Designing a nanobody against a Myxococcota DNA ligase family protein

This site posed a problem of mixed chemistry. Exposed leucine, methionine and proline side chains lay alongside charged and polar groups, so a binder had to cover greasy surface without burying polar atoms unpartnered. The target was an ATP-dependent DNA ligase family profile domain-containing protein from a Myxococcota bacterium, possibly just one domain of it. All structures and binding effects described here were computed rather than measured.

Target sequence: MNTPMLLKNFEDTPVRYPLWVERKHDGIRAVVLVDEAGRGTAWSRYGRPLPAAQGIADQVAATMGPGHVVDGELDAGSWGLTQSAIKRKDPAGLVYRPWDALTLSEWTAGLSEAHLMKRRARLDVLRGVPGVEVVDGLLVLNEAALGVCFTDAIERKFEGVVIKDLHAPYVCGVRSGMWQKLKMGRREEW

Starting nanobody: QVQLQESGGGLVQPGGSLRLSCAASGSISNTLMFGWYRQAPGKQREPVAISTSTGRITYAEPVKGRFTISRDNAQNKVYLQMNSLKPEDTAVYYCWLLDENSDPDSWGQGTQVTVSS

This is the structural model for those sequences.
Amino acid sequence: MNTPMLLKNFEDTPVRYPLWVERKHDGIRAVVLVDEAGRGTAWSRYGRPLPAAQGIADQVAATMGPGHVVDGELDAGSWGLTQSAIKRKDPAGLVYRPWDALTLSEWTAGLSEAHLMKRRARLDVLRGVPGVEVVDGLLVLNEAALGVCFTDAIERKFEGVVIKDLHAPYVCGVRSGMWQKLKMGRREEW
Amino acid sequence: QVQLQESGGGLVQPGGSLRLSCAASGSISNTLMFGWYRQAPGKQREPVAISTSTGRITYAEPVKGRFTISRDNAQNKVYLQMNSLKPEDTAVYYCWLLDENSDPDSWGQGTQVTVSS
Repeated sequence: MNTPMLLKNFEDTPVRYPLWVERKHDGIRAVVLVDEAGRGTAWSRYGRPLPAAQGIADQVAATMGPGHVVDGELDAGSWGLTQSAIKRKDPAGLVYRPWDALTLSEWTAGLSEAHLMKRRARLDVLRGVPGVEVVDGLLVLNEAALGVCFTDAIERKFEGVVIKDLHAPYVCGVRSGMWQKLKMGRREEW
Repeated sequence: QVQLQESGGGLVQPGGSLRLSCAASGSISNTLMFGWYRQAPGKQREPVAISTSTGRITYAEPVKGRFTISRDNAQNKVYLQMNSLKPEDTAVYYCWLLDENSDPDSWGQGTQVTVSS
């Protein structure tokens, strides 16, 4: 089983505008796989089953149909509450926040070369599904605009922002410089 | 894949205006993103104005307040209105479009804009 694409810290890699910028939530990574038979399952960033998210996986599968993989995170209000819900296998209060999607073929190959916005467009059918909140973003054309986005995210109590190159491929299991996190201070999350 | 053709470039004095037009060979109603890039001599191509499918428009800082992007879905055209032109706006301007069916992205051939006294 492949594992999802990972983030680098912003200061480690130069960026090239335009960027897609999302607010960084403090949830737990979850990949929803919809197989060729249309059966949904949810997986951690390390490829372990997430039974607490089975209802979410069923909703994603019913809405998107077979042959899709969705990348996002689970959130129960805080990291601690989310971790507790996962340990107890308790679906109550869990929200799934997807930000990317691949075809099953692309996921099996470990690579999608599709433009970020094409991958994200696959998520549009999930808008309005109970328990699923597609992560929105902003297009940012320069460093000054990135600073405004970051300040706004911090004022709204997010961890920071995630910046994404529009043309970079999705590469499974790789900590790519094409996806970078910018957080208050220099602490990293592992 | 949708083909794009720009027009409306030319020579203009500082402070002048131009309106660039981009004709698409097919429907642009379901476009995911569209916009304009420019490339000045010896520089990399850079985004100028980009619109998403939700209608949100982002302008590069040097052109904010001077340039306006728009489209006409009925005529399959995208426009860039450029006012208060400056010599630093001199570049080849490219129309760009992303839809669900394009692979790779659609680019026009470019139109030259020259701003000089």

Numbering runs sequentially along each chain and follows no antibody scheme. In each round, a script mutated the best nanobody so far, called the incumbent. At the outset, the binder's CDR1 met the target helix bearing M117 and K118, CDR2 and the framework lay against target P18, L138, L139 and L141, and CDR3 reached target H115, K118 and H167.

Round 1 tried R56G+L98I+D105E. In CDR2, R56 rested on target L138, while in CDR3, L98 lay against target H115 and D105 hydrogen-bonded to target H167. Predicted affinity was about the same, and the starting design stayed. G56 lost its contact, but I98 and E105 kept theirs, probably because both preserved the chemistry of the residues they replaced.

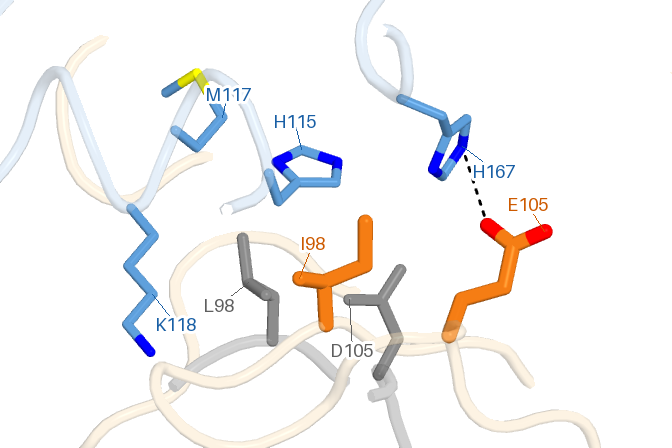
L98I and D105E near target H115, M117, K118 and H167, with old side chains gray, new ones orange and target residues blue. These views use one predicted model apiece and draw its polar contacts as dashes; the discussion ignores those that don't recur across predictions.

Round 2 combined Y59N+L98A. Y59 in CDR2 only grazed target L141, and L98 contacted target H115. The pair was predicted to weaken binding and was dropped. No reliable pose emerged, so the cause was uncertain, although shrinking two large side chains may have removed nonpolar support.

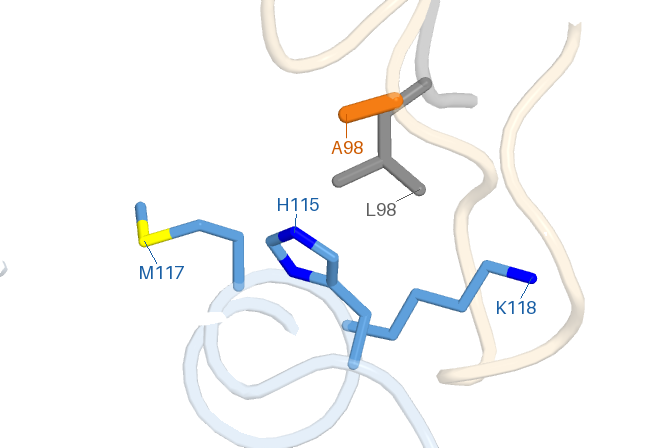
L98A, with the variant laid onto the earlier design's pose, near target H115, M117 and K118.

In round 3, F34V+T54N+E100L changed one residue in each CDR. Neither F34 nor T54 had a lasting target contact, and E100 brushed target K118. Predicted binding was essentially unchanged, so nothing was kept. The new residues were just as peripheral as the old, which probably explained the flat result.

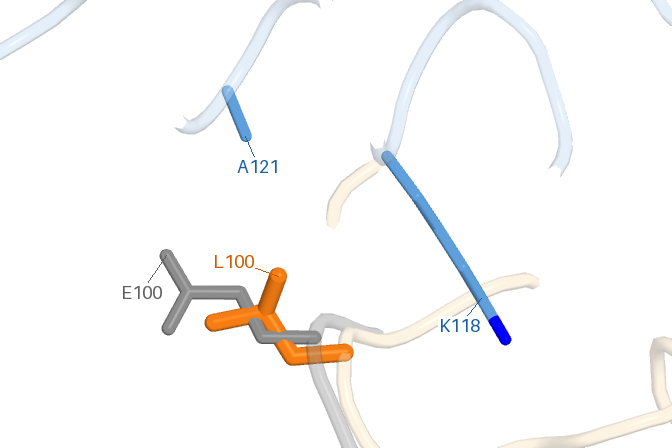
E100L beside target K118 and A121.

Round 4 paired T52Q+E100L. T52 in CDR2 made no consistent contact, and E100 sat at the edge of target K118. Predicted affinity was higher, and this variant became the incumbent. Q52 now lay against target L139, framework Y37 gained contact with target P18, and L100 still only brushed the lysine. Since E100L had also been in the neutral round 3, glutamine's longer reach was the likelier cause, though it was never tested alone.

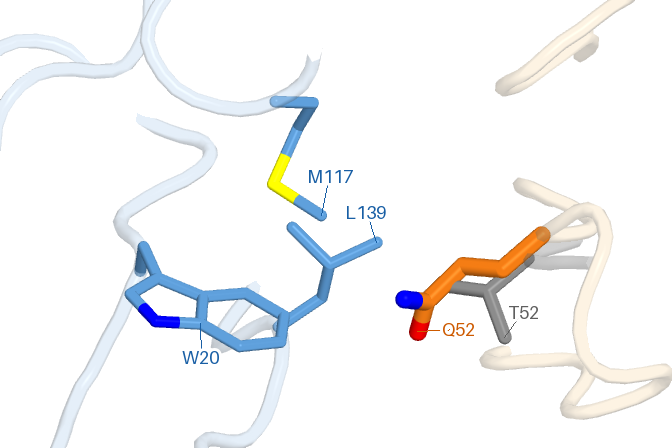
T52Q with target W20, M117 and L139.

Round 5 introduced I50L+L98E+D99G. I50 in CDR2 covered target P18 and L139, L98 by now contacted target H115, M117 and K118, and D99 had a backbone hydrogen bond with target K118. The mutations were predicted to weaken binding and were discarded. L50 kept both contacts, but E98 only skimmed the surface, G99 bonded to target H115 instead, and binder Y37 and S102 lost their contacts. A carboxylate was probably a poor substitute for leucine beside the target's methionine.

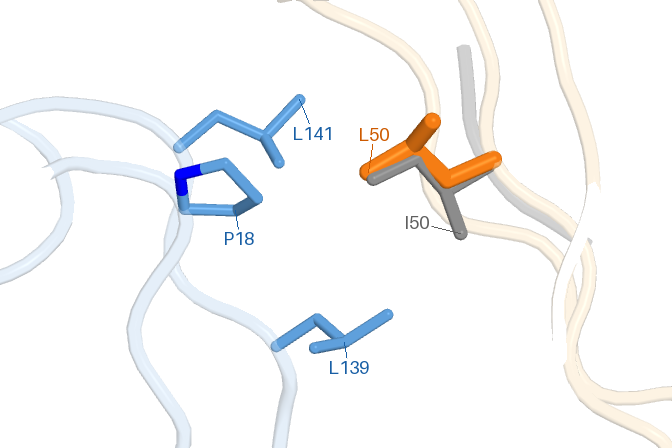
I50L with target P18, L139 and L141.

I57S+L98G+S102E followed in round 6. I57 in CDR2 had no regular partner, L98 sat against target H115, M117 and K118, and S102 in CDR3 made a backbone hydrogen bond with that lysine. Predicted affinity was much lower, and the incumbent stood. None of the new residues held a contact, and the nanobody shifted on the target. Losing two CDR3 attachments at once may have let it slide.

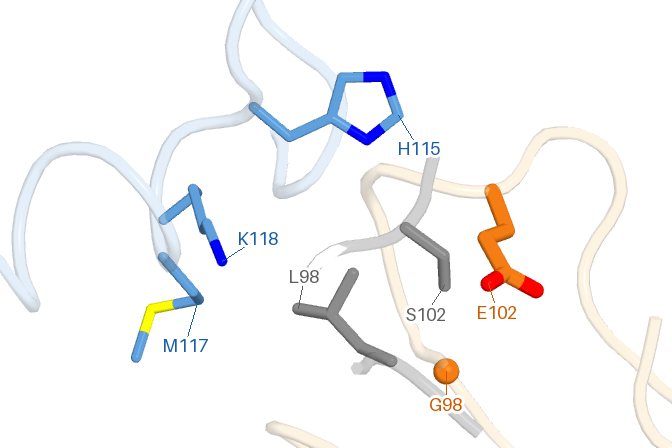
L98G and S102E near target H115, M117 and K118.

Round 7 tested M33L+T58S+S102V. M33 in CDR1 spanned target M117 and L139, T58 in CDR2 leaned on target L141, and S102 had its backbone bond with target K118. This set was predicted to strengthen binding, and all three mutations were carried forward. L33 and V102 preserved the old contacts, while S58 touched both target leucines and hydrogen-bonded to the backbone of L139. Binder L32 gained target M117, and Q52 reached target W20 and the G137 backbone, although D105 lost its bond to target H167. A closer fit of CDR2 along the target strand was a plausible reason, but no single mutation could be credited.

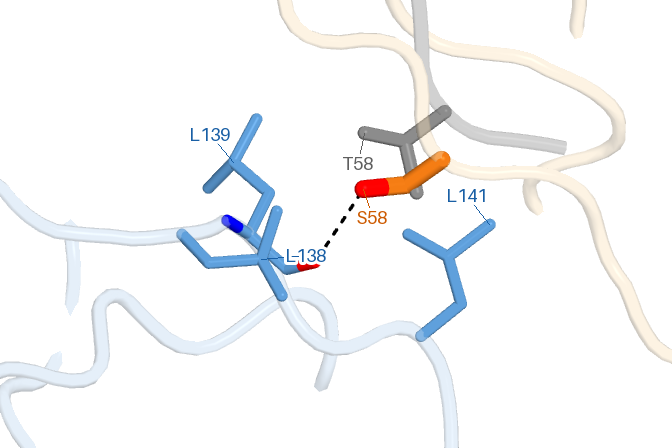
T58S with target L138, L139 and L141.

In round 8, N30R+T31V+T54N replaced two CDR1 residues and one in CDR2, none in steady contact with the target. Predicted affinity rose, giving a new incumbent. R30 formed a salt bridge with target D124, while V31 and N54 remained off the surface. Framework E61 also settled on target A144, and L100 on target K118. The long, positive arginine reaching an acid on the helix was the most obvious explanation, though its share was not isolated.

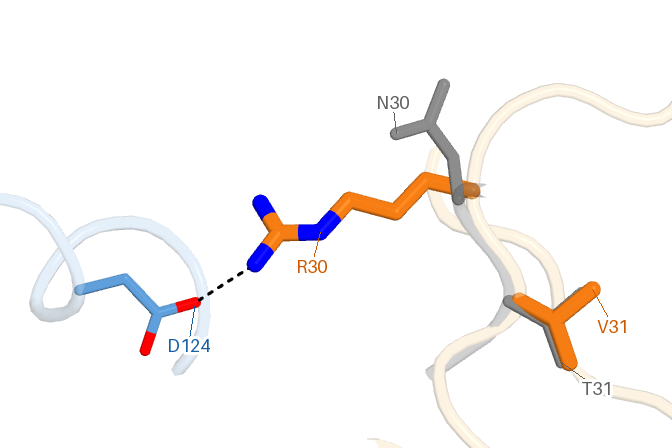
N30R and T31V with target D124.

Round 9 applied R30N+Q52E. R30 held the bridge to target D124, and Q52 lay on target W20, now hydrogen-bonding to the target L139 backbone. The pair was predicted to weaken binding and was not kept. N30 made no lasting contact, and E52 touched target L139 without the bond or the tryptophan contact. Unlike glutamine, charged glutamate cannot donate a hydrogen bond from its side chain, which may have mattered here. A new salt bridge from binder R56 to target D136 evidently did not compensate.

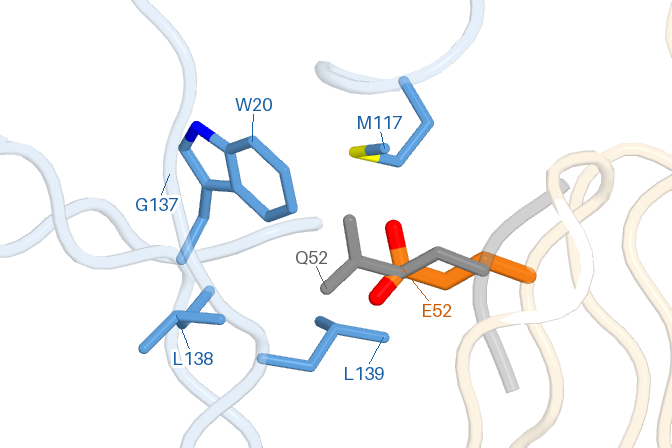
Q52E with target W20, M117, G137, L138 and L139.

Round 10 made two CDR1 mutations, R30N+L33V, where R30 paired with target D124 and L33 covered target M117 and L139. Predicted affinity fell, leaving the incumbent in place. The salt bridge disappeared again. V33 kept both partners, but binder I50 and S58 no longer packed against target L139, and E61 left target A144. The missing charge pair, looser packing around the shorter valine, or both could have been responsible.

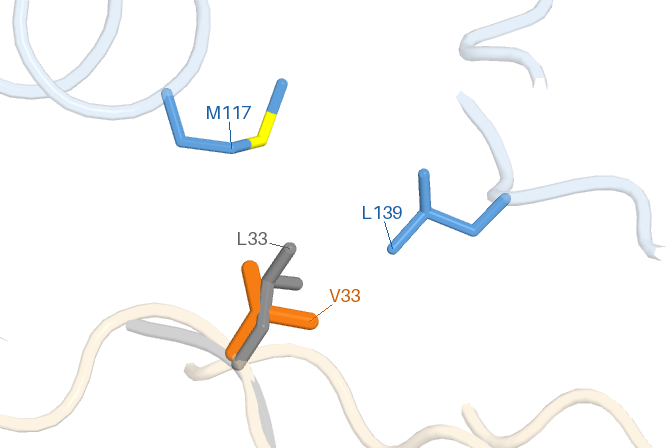
L33V with target M117 and L139.

Round 11 brought S58R+L98Y+L100M. S58 bonded to the target L139 backbone, L98 contacted target H115, M117 and K118, and L100 lay along that lysine. The variant had lower predicted affinity and was set aside. Y98 made extensive contacts, including hydrogen bonds to the backbone of target L116, M117 and L166, and R58 spread over target L138, L139 and L141. However, binder positions 52 and 58 lost their bonds to the strand, M100 lost contact, and the R30 bridge broke. The bulkier residues seemed to gain local contacts at the expense of the wider fit.

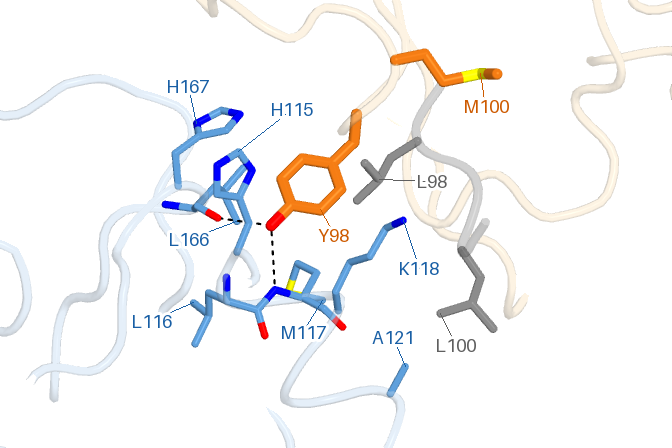
L98Y and L100M with target H115, L116, M117, K118, A121, L166 and H167.

In round 12, the mutations were L32N+D103S+D105I. L32 in CDR1 packed against target M117 and K118, D103 in CDR3 formed a salt bridge with that lysine, and D105 grazed target H167. They were predicted to weaken binding sharply and were dropped. The pose was too uncertain to read, but removing both nonpolar cover and a countercharge from target K118 was a possible cause.

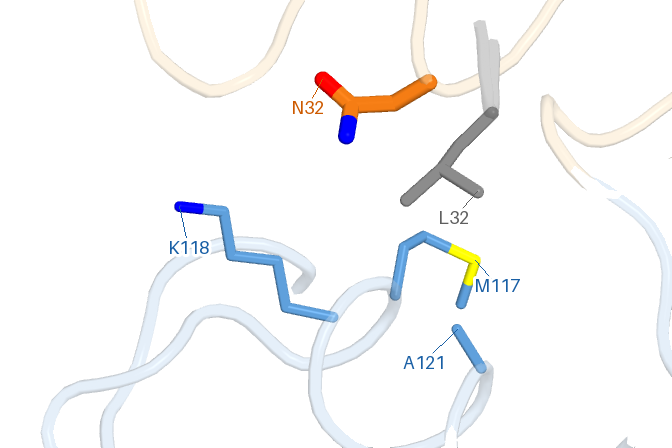
L32N near target M117, K118 and A121.

Round 13 examined L100Q+D105N in CDR3, where L100 rested on target K118 and D105 only skimmed target H167. Predicted affinity was lower, so the incumbent remained. Q100 traded packing for a backbone hydrogen bond with the lysine, and N105 stayed marginal. The R30 bridge and the contacts of binder E61 with target A144 and A145 were lost. Leucine may have suited the lysine's hydrocarbon stem better, though the local changes did not explain those distant losses.

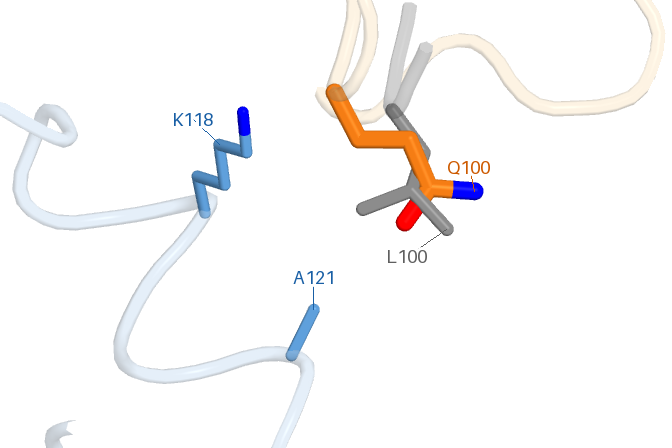
L100Q with target K118 and A121.

R56P+L100K+D105I came in round 14. R56 now hydrogen-bonded to the target G137 backbone, L100 contacted target K118, and D105 lay just within reach of target H167. A large drop in predicted affinity ruled the set out. P56 touched target L138 without the bond, K100 and I105 made only glancing contact, and the R30 bridge and some framework packing vanished. Proline may have strained CDR2, and K100 placed a positive charge near the target's own lysine.

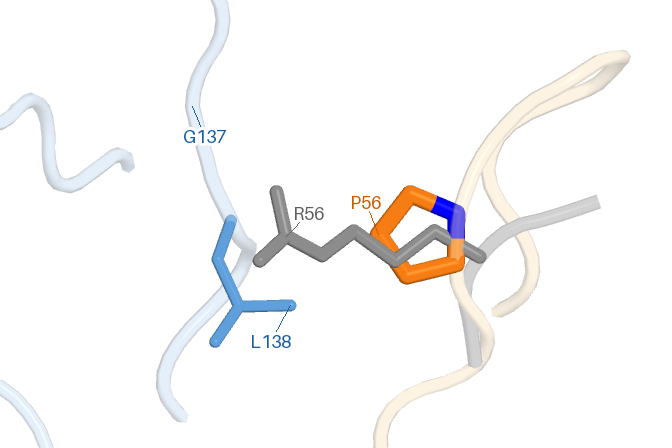
R56P with target G137 and L138.

Round 15 tried L32I+L33V+S58G. Between them, the two CDR1 leucines covered target M117, K118 and L139, while S58 engaged target L139 and L141. Binding was predicted to be much weaker, and the variant was discarded. I32 and V33 kept the same partners, but G58 lost the hydrogen bond and most of its contact. Binder I50 came off target L139, as it had in the earlier L33V variant. Losing the serine hydroxyl and reshaping the leucines probably loosened the fit around the strand.

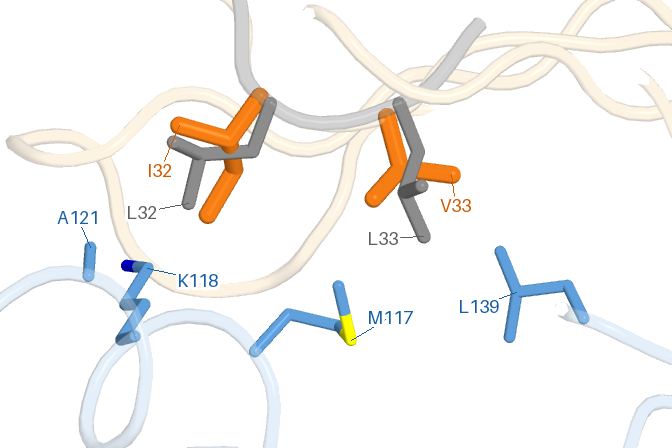
L32I and L33V with target M117, K118, A121 and L139.

In round 16, R30G+D103G replaced the residues that formed salt bridges with target D124 and K118, respectively. Predicted affinity was far lower, and neither mutation was kept. G30 had no stable contact, G103 made only a backbone hydrogen bond with the lysine, and binder L100 stopped packing there. The charge pairs probably mattered, although the glycines could also have made the loops floppier.

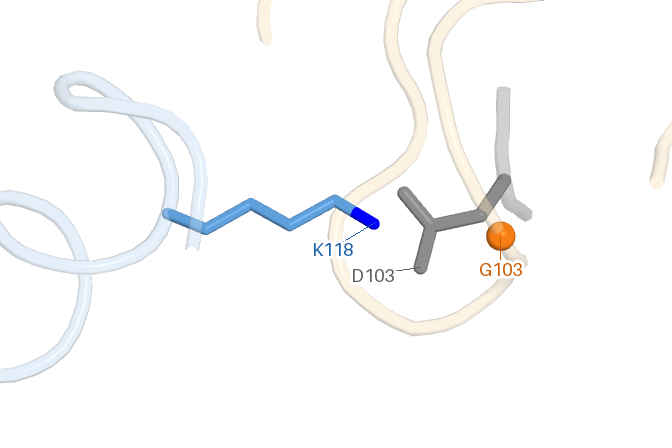
D103G with target K118.

Round 17 combined S58R+V102I+D105G. S58 bonded to the target L139 backbone, V102 had a backbone bond with target K118, and D105 brushed target H167. The combination was predicted to weaken binding greatly and was dropped. With no trustworthy pose, contacts could not explain the result.

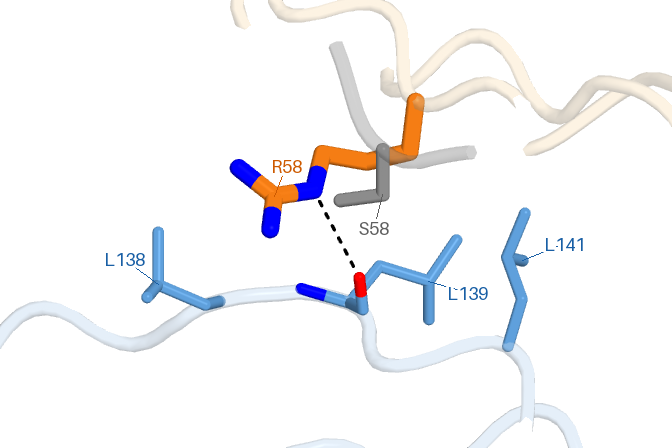
S58R near target L138, L139 and L141.

Round 18 tested S58R+Y59F+D103E. S58 sat against target L139 and L141, Y59 grazed target L141 and A145, and D103 paired with target K118. Predicted affinity was much lower, and the incumbent stayed. R58 retained the serine's contacts, including the hydrogen bond, and F59 remained peripheral. E103 lost the salt bridge despite keeping its charge, while binder Q52 left target W20 and E61 left target A144 and A145. The longer acid may have been misplaced, or the arginine may have nudged its neighbors away.

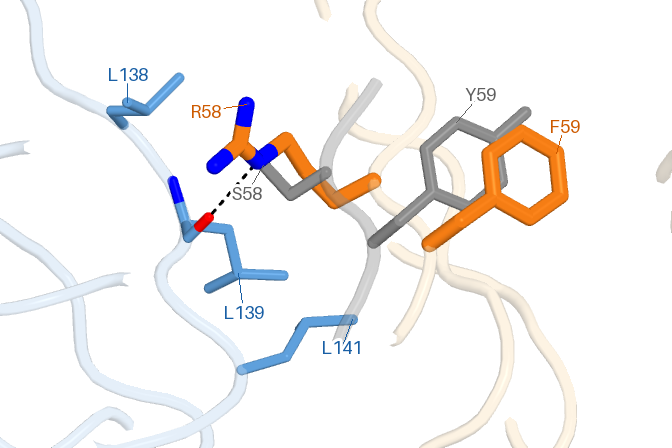
S58R and Y59F with target L138, L139 and L141.

The best design overall was the incumbent from round 8, carrying N30R+T31V+M33L+T52Q+T54N+T58S+E100L+S102V. Its predicted affinity was far higher than that of the starting nanobody, and its interface was modelled with confidence.

Final nanobody: QVQLQESGGGLVQPGGSLRLSCAASGSISRVLLFGWYRQAPGKQREPVAISQSNGRISYAEPVKGRFTISRDNAQNKVYLQMNSLKPEDTAVYYCWLLDLNVDPDSWGQGTQVTVSS

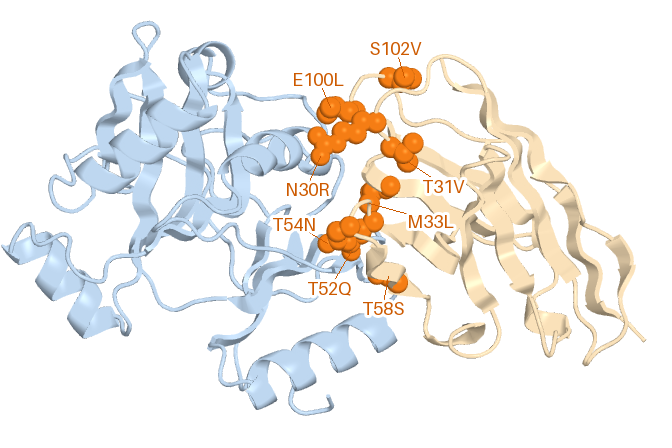
The whole final complex, with the target pale blue, the binder pale orange and side chains that differ from the start as orange spheres.

The predictions favored a binder that held both the target's helix and its neighboring strand, although grouped mutations left each position's share uncertain. Over target H115, M117, K118 and L139, they favored aliphatic side chains: leucine at binder positions 32, 33, 98 and 100, with isoleucine apparently tolerated at 98. Binder P47 and I50 covered target P18 and L141, and E61 rested on target A144 and A145. Along the strand, the favored residues were a neutral glutamine at 52 and a small serine at 58, both bonding to the target L139 backbone, with R56 reaching the backbone of target G137. On the helix, the models favored R30 opposite target D124 and D103 opposite target K118, supported by backbone bonds from binder positions 99 and 102.

The predictions disfavored variants with a tiny, acidic or aromatic residue at 98, arginine or glycine at 58, valine at 33, glutamate at 52, proline at 56, or glutamine, lysine or methionine at 100. Every variant seen to lose either salt bridge also had lower predicted affinity, even when it gained contacts elsewhere.